Scientist: The target is calcineurin subunit B-like from Branchiostoma.
Target sequence: MGNQGSVLSEEKLQELEKATNFSAKEITKILKRYGALDSSPNGEEGIPITKFLNIPEVVGNPIMPCVFAKFSGPRGGNLGPEPFLLLFSMLHPDQPMDKKQKFAFDMLDVDSQDQLGFEELFSLYKLLYSPALSDQKISHLTAQVLFRDDLATPGYINFDEFCQLVPVSEIKSRLTVQLQLS
Starting binder, 69 residues: MITRKEFREAFREFFEEIRRAKRGGDDDTSDARELFRKMFRLFLSSDFDTDKKRRYFRLFRVLEDEYLR

The two are predicted to dock like this:
Amino acid sequence: MGNQGSVLSEEKLQELEKATNFSAKEITKILKRYGALDSSPNGEEGIPITKFLNIPEVVGNPIMPCVFAKFSGPRGGNLGPEPFLLLFSMLHPDQPMDKKQKFAFDMLDVDSQDQLGFEELFSLYKLLYSPALSDQKISHLTAQVLFRDDLATPGYINFDEFCQLVPVSEIKSRLTVQLQLS
Amino acid sequence: MITRKEFREAFREFFEEIRRAKRGGDDDTSDARELFRKMFRLFLSSDFDTDKKRRYFRLFRVLEDEYLR
């Protein structure tokens, strides 16, 4: 797509500023870090998931493989320079919480049903509470949620219910990454 | 496959019956148990992988032990 060793056009830079919360100066610095991770100069190879997960600001966060998958596209594969920028824009501390909440819900809603069933809710609680809670305890917790009388659809939770169930602090702590730009 | 769609429908019907019984103060679980059996039969004929089957078996034990007694 773009050559990481050359200056971006002013038009492309303006597009990226609109698509992210980053200034032109910040974008330039983020793409410098991208170039250090992707040995190819034109972004055609991209960043493999293994290199992404070893970024110091990312390492050890169990939700990051799912985040990577959302930005690497429906075919999967490596992360290019523009998706890299968009990913860290979503994770930025200044990204509004309602957007982080919606991103988290959509990440779990793999079939785009606008609801989370047992499989999705189990996966959520496993991300939040494993290994402290066993799979048996997680199954019990998941069942208790699905049996609530106040669900719009019995056995499923919608986005508003997801936002009530998952504390904002959990969304913030797991989906907030700020790259060090020097 | 039709079995996953039918399973999801049976799953919802089961939880709807549990909600109906709770709201009406009905402590007869025979309708819920019949829906549970239907749901379980559809689950067994599904093409879920081994890990997902283990997760569902744990859920079904919870449902029997805590909600169908």
């Amino acid at each position: 797509m773009g050559n990481q060793g050359s200056v971006l056009s002013e038009e492309k830079l303006q597009e990226l500023e609109k698509a992210t919360n980053f200034s032109a100066k910040e974008i330039t610095k983020i793409l410098k870090r991208y170039g250090a991770l992707d040995s190819s100069p034109n972004g055609e190879e991209g960043i493999p998931i293994t290199k992404f997960l070893n970024i110091p600001e990312v390492v050890g966060n169990p939700i990051m493989p799912c985040v990577f998958a959302k930005f690497s596209g429906p075919r999967g594969g490596n992360l290019g320079p523009e998706p890299f920028l968009l990913l860290f824009s979503m994770l930025h501390p200044d990204q509004p919480m309602d957007k982080k909440q919606k991103f988290a819900f959509d990440m779990l809603d793999v079939d785009s049903q606008d609801q989370l069933g047992f499989e999705e809710l189990f996966s959520l609680y496993k991300l939040l509470y494993s290994p402290a809670l066993s799979d048996q305890k997680i199954s019990h917790l998941t069942a208790q949620v699905l049996f609530r009388d106040d669900l719009a659809t019995p056995g499923y939770i919608n986005f508003d219910e997801f936002c009530q169930l998952v504390p904002v602090s959990e969304i913030k702590s797991r989906l907030t990454v700020q790259l060090q730009l020097s | 496959m039709i079995t996953r769609k039918e399973f999801r429908e049976a799953f919802r019907e089961f939880f709807e019956e549990i909600r109906r019984a709770k709201r009406g103060g009905d402590d007869d679980t025979s309708d819920a148990r019949e829906l549970f059996r239907k749901m379980f039969r559809l689950f067994l004929s599904s093409d879920f992988d081994t890990d997902k089957k283990r997760r569902y078996f744990r859920l079904f034990r919870v449902l029997e032990d805590e909600y169908l007694r």

Colleague: Nothing here is measured: the structures are predicted, and the calls of stronger or weaker binding come from scoring the interfaces in those predictions.

Scientist: Sort R55->Q plus Y67->T, both in the binder's third helix, into one of three bins: stronger binder, weaker binder, or no change.

Colleague: Stronger binder, by prediction, so both substitutions carry forward as the running best. The start has no reliable docked arrangement, so the old contacts of R55 and Y67 can't be read. In the variant, the binder's Q55 lies against the target's F118 and F122, and T67 rests on the target's F147. Smaller, uncharged side chains may suit these aromatic surfaces better, but the two changes came together and can't be ranked.

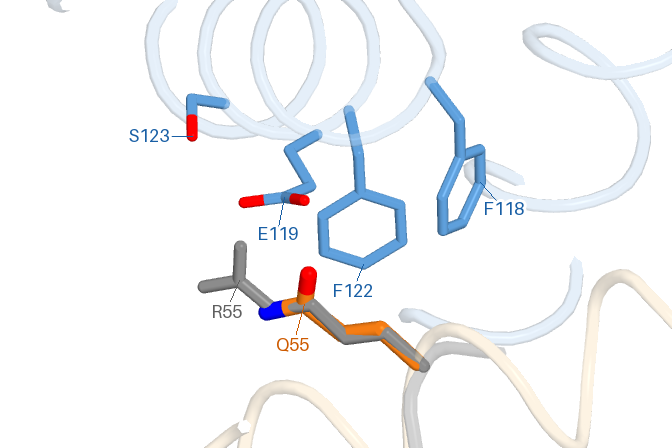
Close-up of R55->Q, with the old side chain in gray, the new one in orange, and target residues including F118, E119 and F122 in blue. Each close-up shows one of several predicted models, with close polar atoms joined by dashes; some don't hold up in repeat predictions, and the text doesn't count them.

Scientist: Does the variant with R23->K in the first helix and L63->P in the third enhance binding of the binder to the target?

Colleague: No, it is predicted to reduce binding severely, and the running best stands. Before, the binder's R23 hydrogen-bonded to the backbone of the target's D149, and L63 sat against the target's F147. The variant has no dependable pose, so neither contact can be traced. Proline tends to break helices, which makes L63->P a likely suspect, though R23->K came with it.

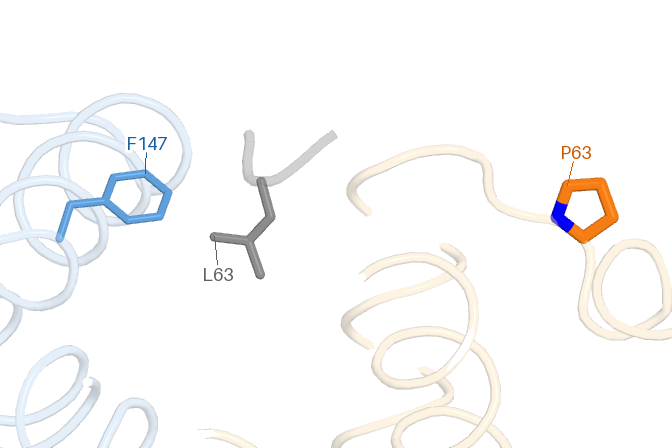
Close-up of L63->P, laid onto the earlier design's pose, beside the target's F147.

Scientist: Does changing R12->M and R19->S, both in the first helix, reduce the binder's affinity for the target?

Colleague: Yes, affinity is predicted to fall a long way, and neither substitution is kept. The binder's R12 had been leaning on the target's T153 and Y156. R19 hydrogen-bonded to the backbone of the target's D149 and L151 and also touched D149 and P154. No trustworthy pose remains. Serine is too short to replace arginine's reach, a plausible reason, but the pair can't be separated.

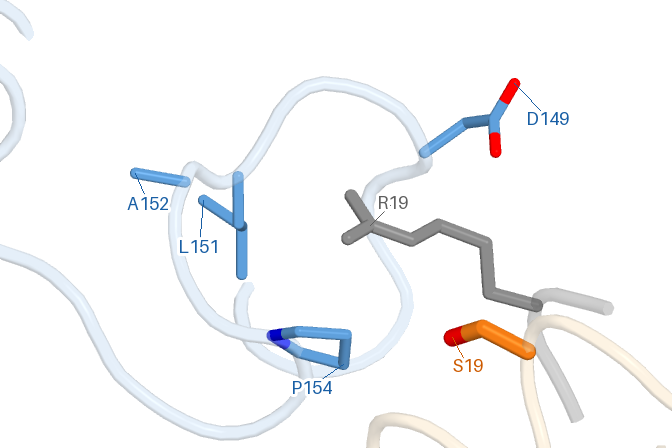
Close-up of R19->S, laid onto the earlier design's pose, with the target's D149, L151, A152 and P154.

Scientist: Assume K22->R in the first helix and L63->I in the third were introduced. Is binding to the target predicted to drop?

Colleague: No, it's predicted to rise, and the variant becomes the running best. The binder's K22 had only grazed the target's F147; R22 hydrogen-bonds to that residue's backbone. I63 keeps the greasy contact with F147 that L63 had. Elsewhere, the binder's F14 now meets F147 and E66 meets the target's H140, while R8, F11 and R12 each lose a contact. Arginine's extra hydrogen-bonding capacity may help, but L63->I could share the credit.

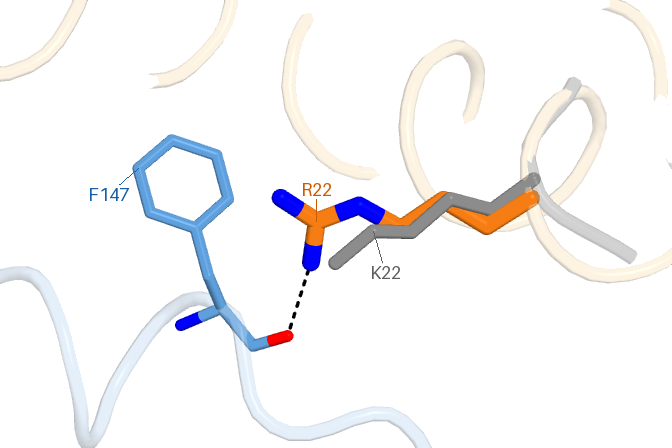
Close-up of K22->R next to the target's F147.

Scientist: Sort F14->M plus F15->L, neighbors in the first helix, into a bin: stronger binder, weaker binder, or no change.

Colleague: Weaker binder, and by a large predicted margin; the running best keeps both phenylalanines. The binder's F14 rested on the target's F147, while F15 reached L146, F147, P154 and G155. The variant has no reliable pose in which to see replacements. Losing two aromatic rings at once probably strips away hydrophobic contact, but this variant can't say which ring matters more.

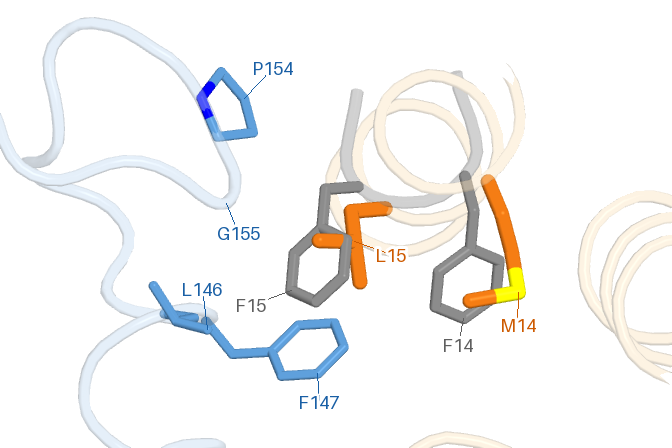
Close-up of F14->M and F15->L, with the target's L146, F147, P154 and G155.

Scientist: Does the variant with I18->L in the first helix and F48->Y in a loop enhance binding of the binder to the target?

Colleague: Yes, it is predicted to enhance binding, and both substitutions join the running best. The binder's L18 keeps I18's contact with the target's F147. F48 had scarcely met the target's E119, whereas Y48 hydrogen-bonds to it. The binder's V62 also gains contact with F147 as F14 loses its own. Tyrosine's hydroxyl offers a hydrogen bond that phenylalanine can't, a likely benefit, though I18->L isn't ruled out.

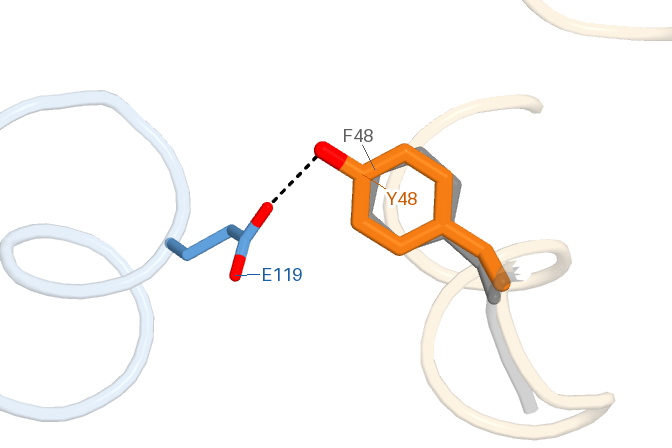
Close-up of F48->Y beside the target's E119.

Scientist: Do F15->L and E16->D in the first helix, with Q55->V and E66->K in the third, reduce the binder's affinity for the target?

Colleague: Yes, affinity is predicted to drop sharply, and all four are discarded. In the running best, the binder's F15 covers the target's L146, F147, P154 and G155, E16 touches P154, and Q55 lies on F118 and F122. E66 hydrogen-bonds to the target's H140 and Q144. None of this can be followed in the variant, which lacks a dependable pose. Less aromatic surface at 15 and reversed charge at 66 are both possible causes, and four changes at once leave the blame open.

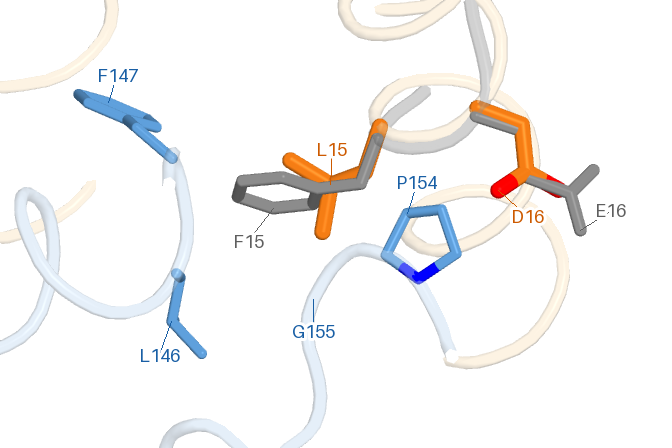
Close-up of F15->L and E16->D, laid onto the earlier design's pose, with the target's L146, F147, P154 and G155.

Scientist: Assume R8->K and R12->K in the first helix, and R58->D and E66->Q in the third, were introduced. Is binding to the target predicted to drop?

Colleague: No, it's predicted to rise, so all four carry forward in the new running best. The binder's K8 forms a salt bridge with the target's E119, where R8 had only brushed D111 and Y156. K12 just reaches Y156. D58 gives up R58's salt bridge with the target's D135 but still lies against Q136 and S139. Q66 keeps the hydrogen bond to Q144 and loses the one to H140, while Q55's backbone now hydrogen-bonds to S139. The new charge pairing at K8 may contribute; the contacts don't explain why losing the one at 58 is tolerated.

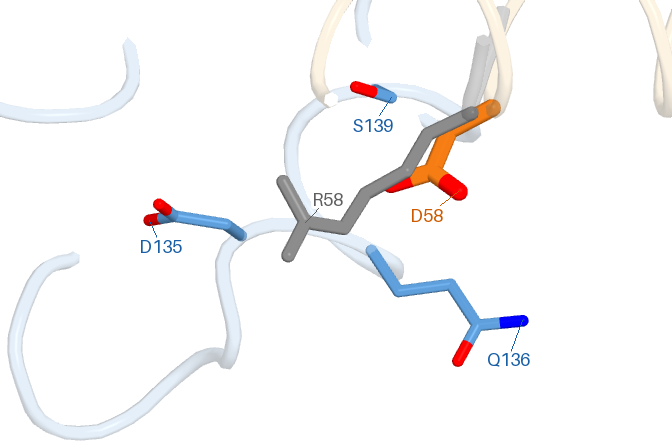
Close-up of R58->D, with the target's D135, Q136 and S139.

Scientist: Sort K52->R plus L59->Y, both in the third helix, into a bin: stronger binder, weaker binder, or no change.

Colleague: Weaker binder, with a large predicted loss, so the running best is unchanged. The binder's R52 still lies on the target's E119, as K52 did. Y59 keeps L59's contacts with F118 and A143 and even adds L146. But the binder's F11 loses Y156, F15 loses L146, and Q66 loses its hydrogen bond to Q144. The bulkier tyrosine may disturb its surroundings, although K52->R came along.

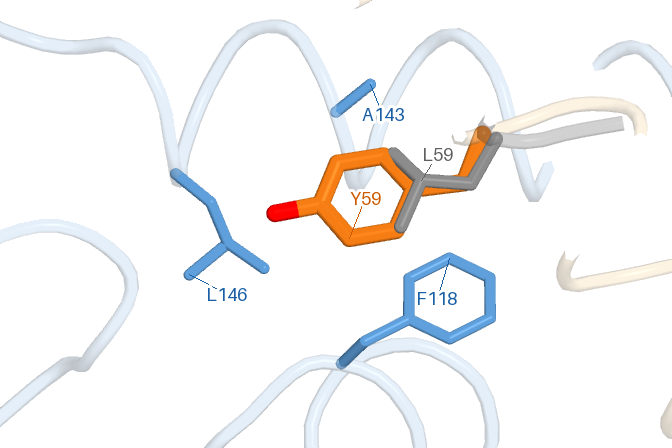
Close-up of L59->Y, with the target's F118, A143 and L146.

Scientist: Does the variant pairing R19->S in the first helix with L59->Y in the third enhance binding of the binder to the target?

Colleague: No, it is predicted to cut binding heavily, and it isn't kept. The binder's S19 still touches the target's P154 but loses R19's hydrogen bonds to the backbone of D149 and L151. Y59 holds F118 and A143 and adds F147. Again F11, F15 and Q66 lose their contacts with Y156, L146 and Q144. Serine's short reach and tyrosine's bulk could each be costly here.

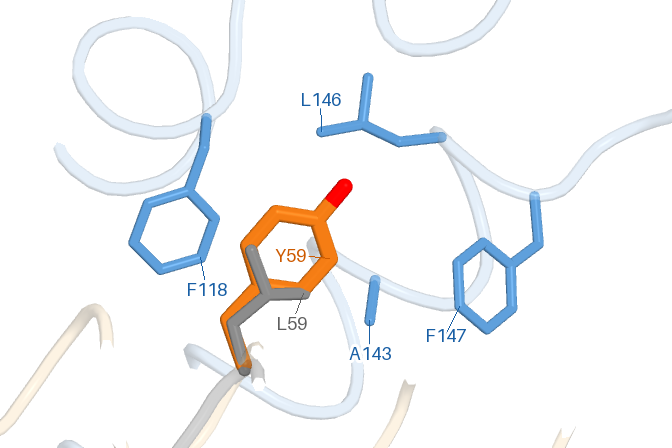
Close-up of L59->Y, with the target's F118, A143, L146 and F147.

Scientist: Do K8->R, F11->M, E16->Q and R23->Q, all in the first helix, reduce the binder's affinity for the target?

Colleague: Yes, affinity is predicted to decrease, plainly but less drastically, and the running best stays. The binder's R8 keeps the salt bridge with the target's E119 and adds one with D111. Q16 settles on P154, which E16 only grazed. Against that, M11 loses F11's contact with Y156, and Q23 loses R23's salt bridge with D149 and hydrogen bond to its backbone. Removing the positive charge at 23 is a reasonable suspect, as is the lost aromatic ring at 11.

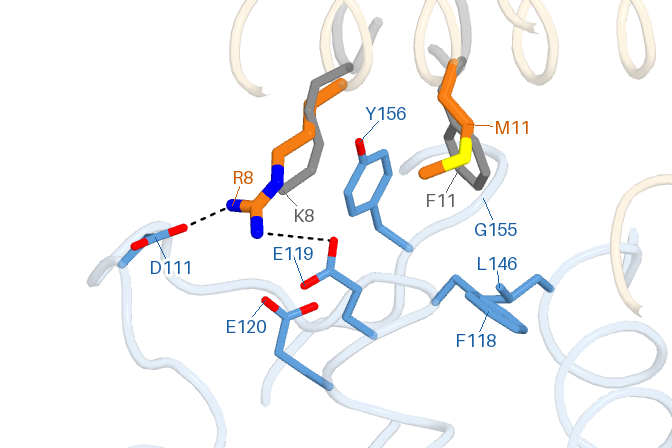
Close-up of K8->R and F11->M, with target residues including D111, E119 and Y156.

Scientist: Assume F15->L in the first helix and T67->M in the third were introduced. Is binding to the target predicted to drop?

Colleague: Yes, it's predicted to drop, and neither is carried forward. The binder's L15 still meets the target's F147 and P154 but gives up L146 and G155. M67 stays on F147, as T67 did. L59 gains F147, yet V62 loses it, F11 loses Y156, and R19 loses its hydrogen bond to the backbone of D149. Leucine's smaller, non-aromatic side chain may cover less of the target, though T67->M remains a possible contributor.

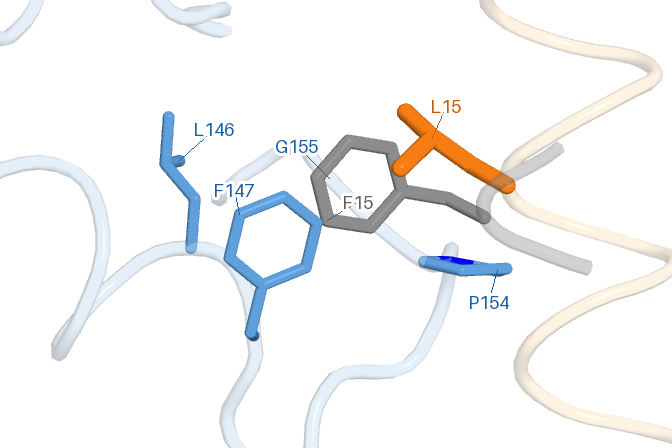
Close-up of F15->L, with the target's L146, F147, P154 and G155.

Scientist: Sort F15->L plus R69->S, the latter in the loop at the binder's end, into a bin: stronger binder, weaker binder, or no change.

Colleague: Weaker binder, by a plain predicted margin; the running best holds. Position 69 has no dependable target contact before or after, so suspicion falls mainly on F15->L. The binder's L15 again loses the target's L146 and G155 while keeping F147 and P154. F11 loses Y156, and V62 and T67 both lose F147. L59's new contact with F147 and R19's hydrogen bond to the backbone of A152 don't make up for it.

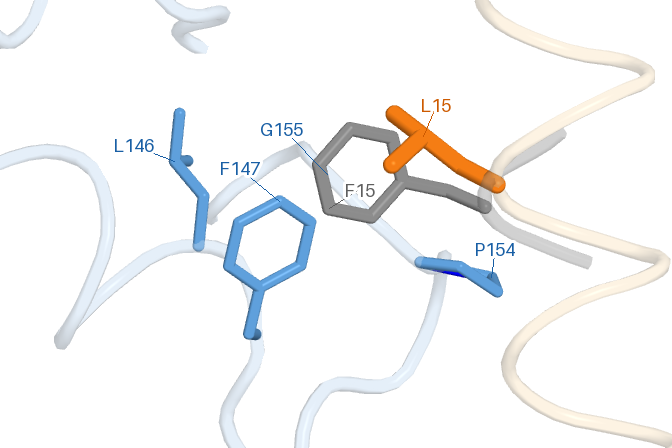
Close-up of F15->L, showing the target's L146, F147, P154 and G155.

Scientist: Does the variant with E16->Q in the first helix and L59->Y in the third enhance binding of the binder to the target?

Colleague: No, it is predicted to reduce binding greatly, and both are dropped. The binder's E16 had little contact with the target's P154, and Q16 has none to rely on. Y59 keeps F118 and A143 and gains L146, while F11, F15 and Q66 lose Y156, L146 and Q144. With so little at stake at 16, tyrosine's size at 59 looks the likelier problem.

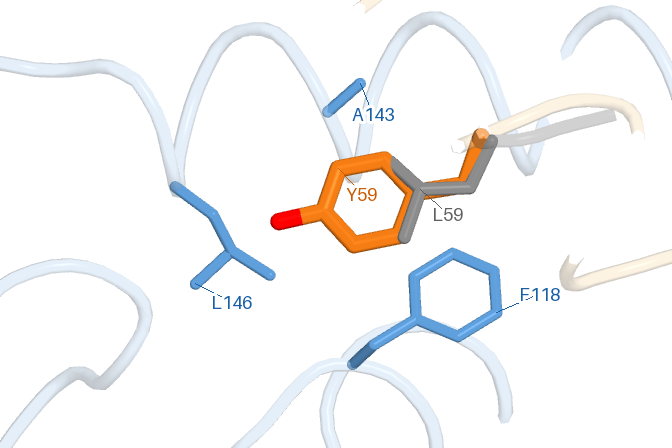
Close-up of L59->Y near the target's F118, A143 and L146.

Scientist: Do D51->E and L59->Y, both in the third helix, reduce the binder's affinity for the target?

Colleague: Yes, affinity is predicted to fall by a large amount, so the running best remains. The binder's E51 gains a salt bridge with the target's K126 but puts like charge near D135; D51 had no lasting contact. Y59 holds the same F118 and A143 as L59, yet F11 loses Y156 and F15 loses L146. The bulk of tyrosine is again a plausible cause, with the repulsion at 51 a possible addition.

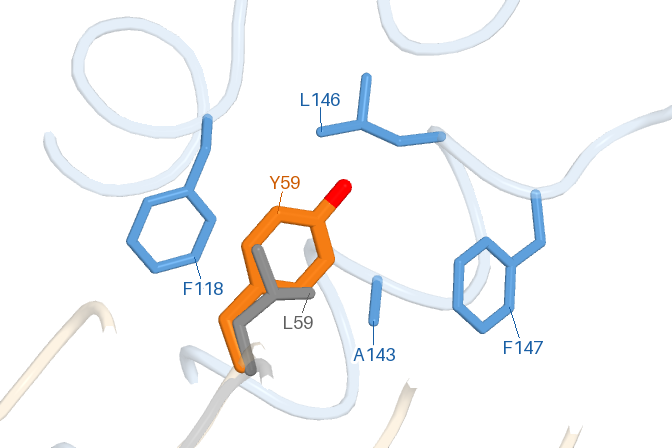
Close-up of L59->Y among the target's F118, A143, L146 and F147.

Scientist: Assume F15->M in the first helix and V62->A in the third were introduced. Is binding to the target predicted to drop?

Colleague: Yes, predicted to drop, and the running best is kept. The binder's M15 retains the target's F147, P154 and G155 but loses L146. A62 only skims H140 and A143 and loses F147, all three of which V62 had covered. F11's contact with Y156 and Q66's hydrogen bond to Q144 go too. Alanine's small side chain likely leaves less hydrophobic contact, but M15 may share the blame.

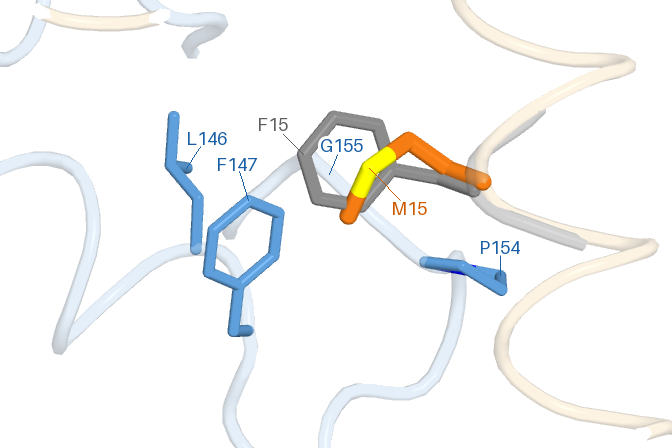
Close-up of F15->M, with the target's L146, F147, P154 and G155.

Scientist: Sort K8->F, E16->D and L18->N in the first helix, plus D58->N in the third, into a bin: stronger binder, weaker binder, or no change.

Colleague: Weaker binder, with a severe predicted loss, so none of the four is kept. In the running best, the binder's K8 forms its salt bridge with the target's E119 and D58 lies on Q136 and S139. E16 has only slight contact with P154, and L18 has no lasting one. The variant's pose can't be trusted. Phenylalanine can't replace lysine's charge opposite E119, one likely cost among four changes.

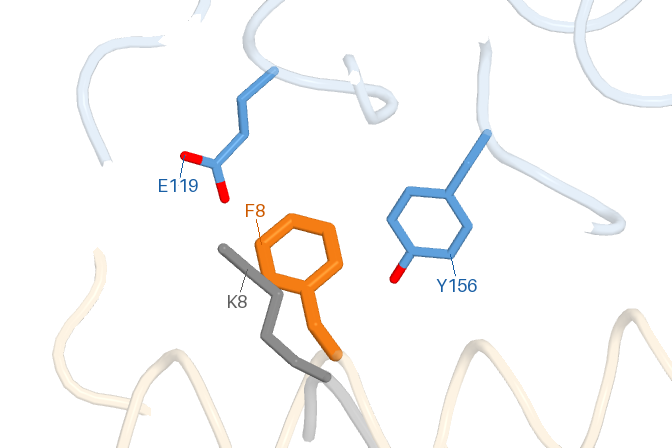
Close-up of K8->F, laid onto the earlier design's pose, with the target's E119 and Y156.

Scientist: Does the variant with R23->K in the first helix and Y56->V in the third enhance binding of the binder to the target?

Colleague: No, it is predicted to weaken binding dramatically, and the running best stands. The binder's R23 had a salt bridge with the target's D149 and a hydrogen bond to its backbone. Y56 lay against F118 and E119 and hydrogen-bonded to E119. No reliable pose survives to show what K23 or V56 does. Valine has neither an aromatic ring nor a hydroxyl, so Y56->V probably matters, but R23->K is entangled with it.

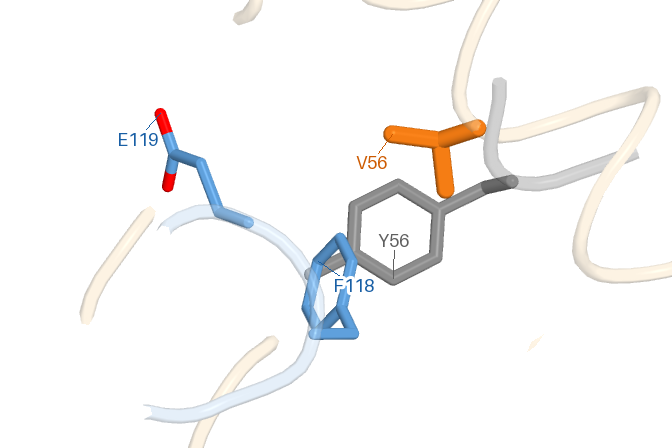
Close-up of Y56->V, with the target's F118 and E119.

Scientist: Which design is the overall best?

Colleague: The one that brought in K8, K12, D58 and Q66, on top of Q55, T67, R22, I63, L18 and Y48. It is predicted to bind far better than the start.
Final binder: MITRKEFKEAFKEFFEELRRARRGGDDDTSDARELFRKMFRLFLSSDYDTDKKRQYFDLFRVIEDQTLR

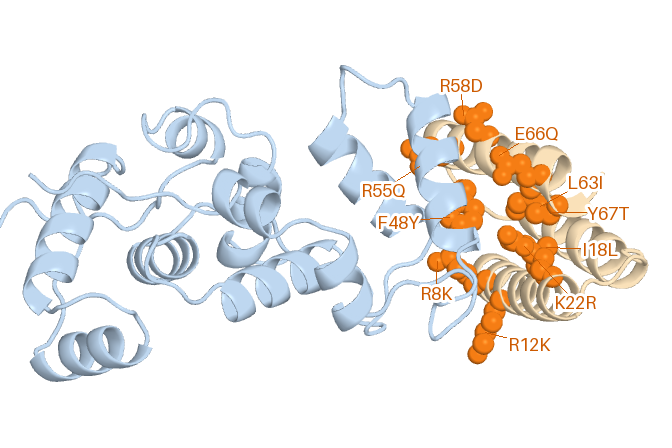
The whole final complex, with the target in pale blue, the binder in pale orange, and the side chains that differ from the start as orange spheres.

Scientist: So what does this target want from a binder?

Colleague: The predictions favor a hydrophobic center around the target's F147, built from the binder's F15, V62, I63 and T67. Keep phenylalanine at 15: every variant with leucine or methionine there is predicted weaker, always with a partner change, though R69->S was a nearly silent one. At 63, leucine and isoleucine both fit, while proline is best avoided. Keep leucine at 59, against F118 and A143. Tyrosine there came with four different partners and a large predicted loss each time, even though its own contacts survived.

Around the target's D149, long, positively charged side chains are favored: R19 and R23 reach backbone as well as charge. Serine at 19, and lysine or glutamine at 23, appear only in weaker variants, though never alone. R22 adds a hydrogen bond to the backbone of F147.

The target's acidic E119 suits a positive charge at 8 and tyrosines at 48 and 56. Phenylalanine at 8 and valine at 56 look unwise, with the caveat that each came in company. Polar Q55 and Q66 serve the third helix well; valine at 55 and lysine at 66 fell together in one poor variant. Position 58 is the open question: aspartate is in the best design, but the contacts don't say why it should beat arginine.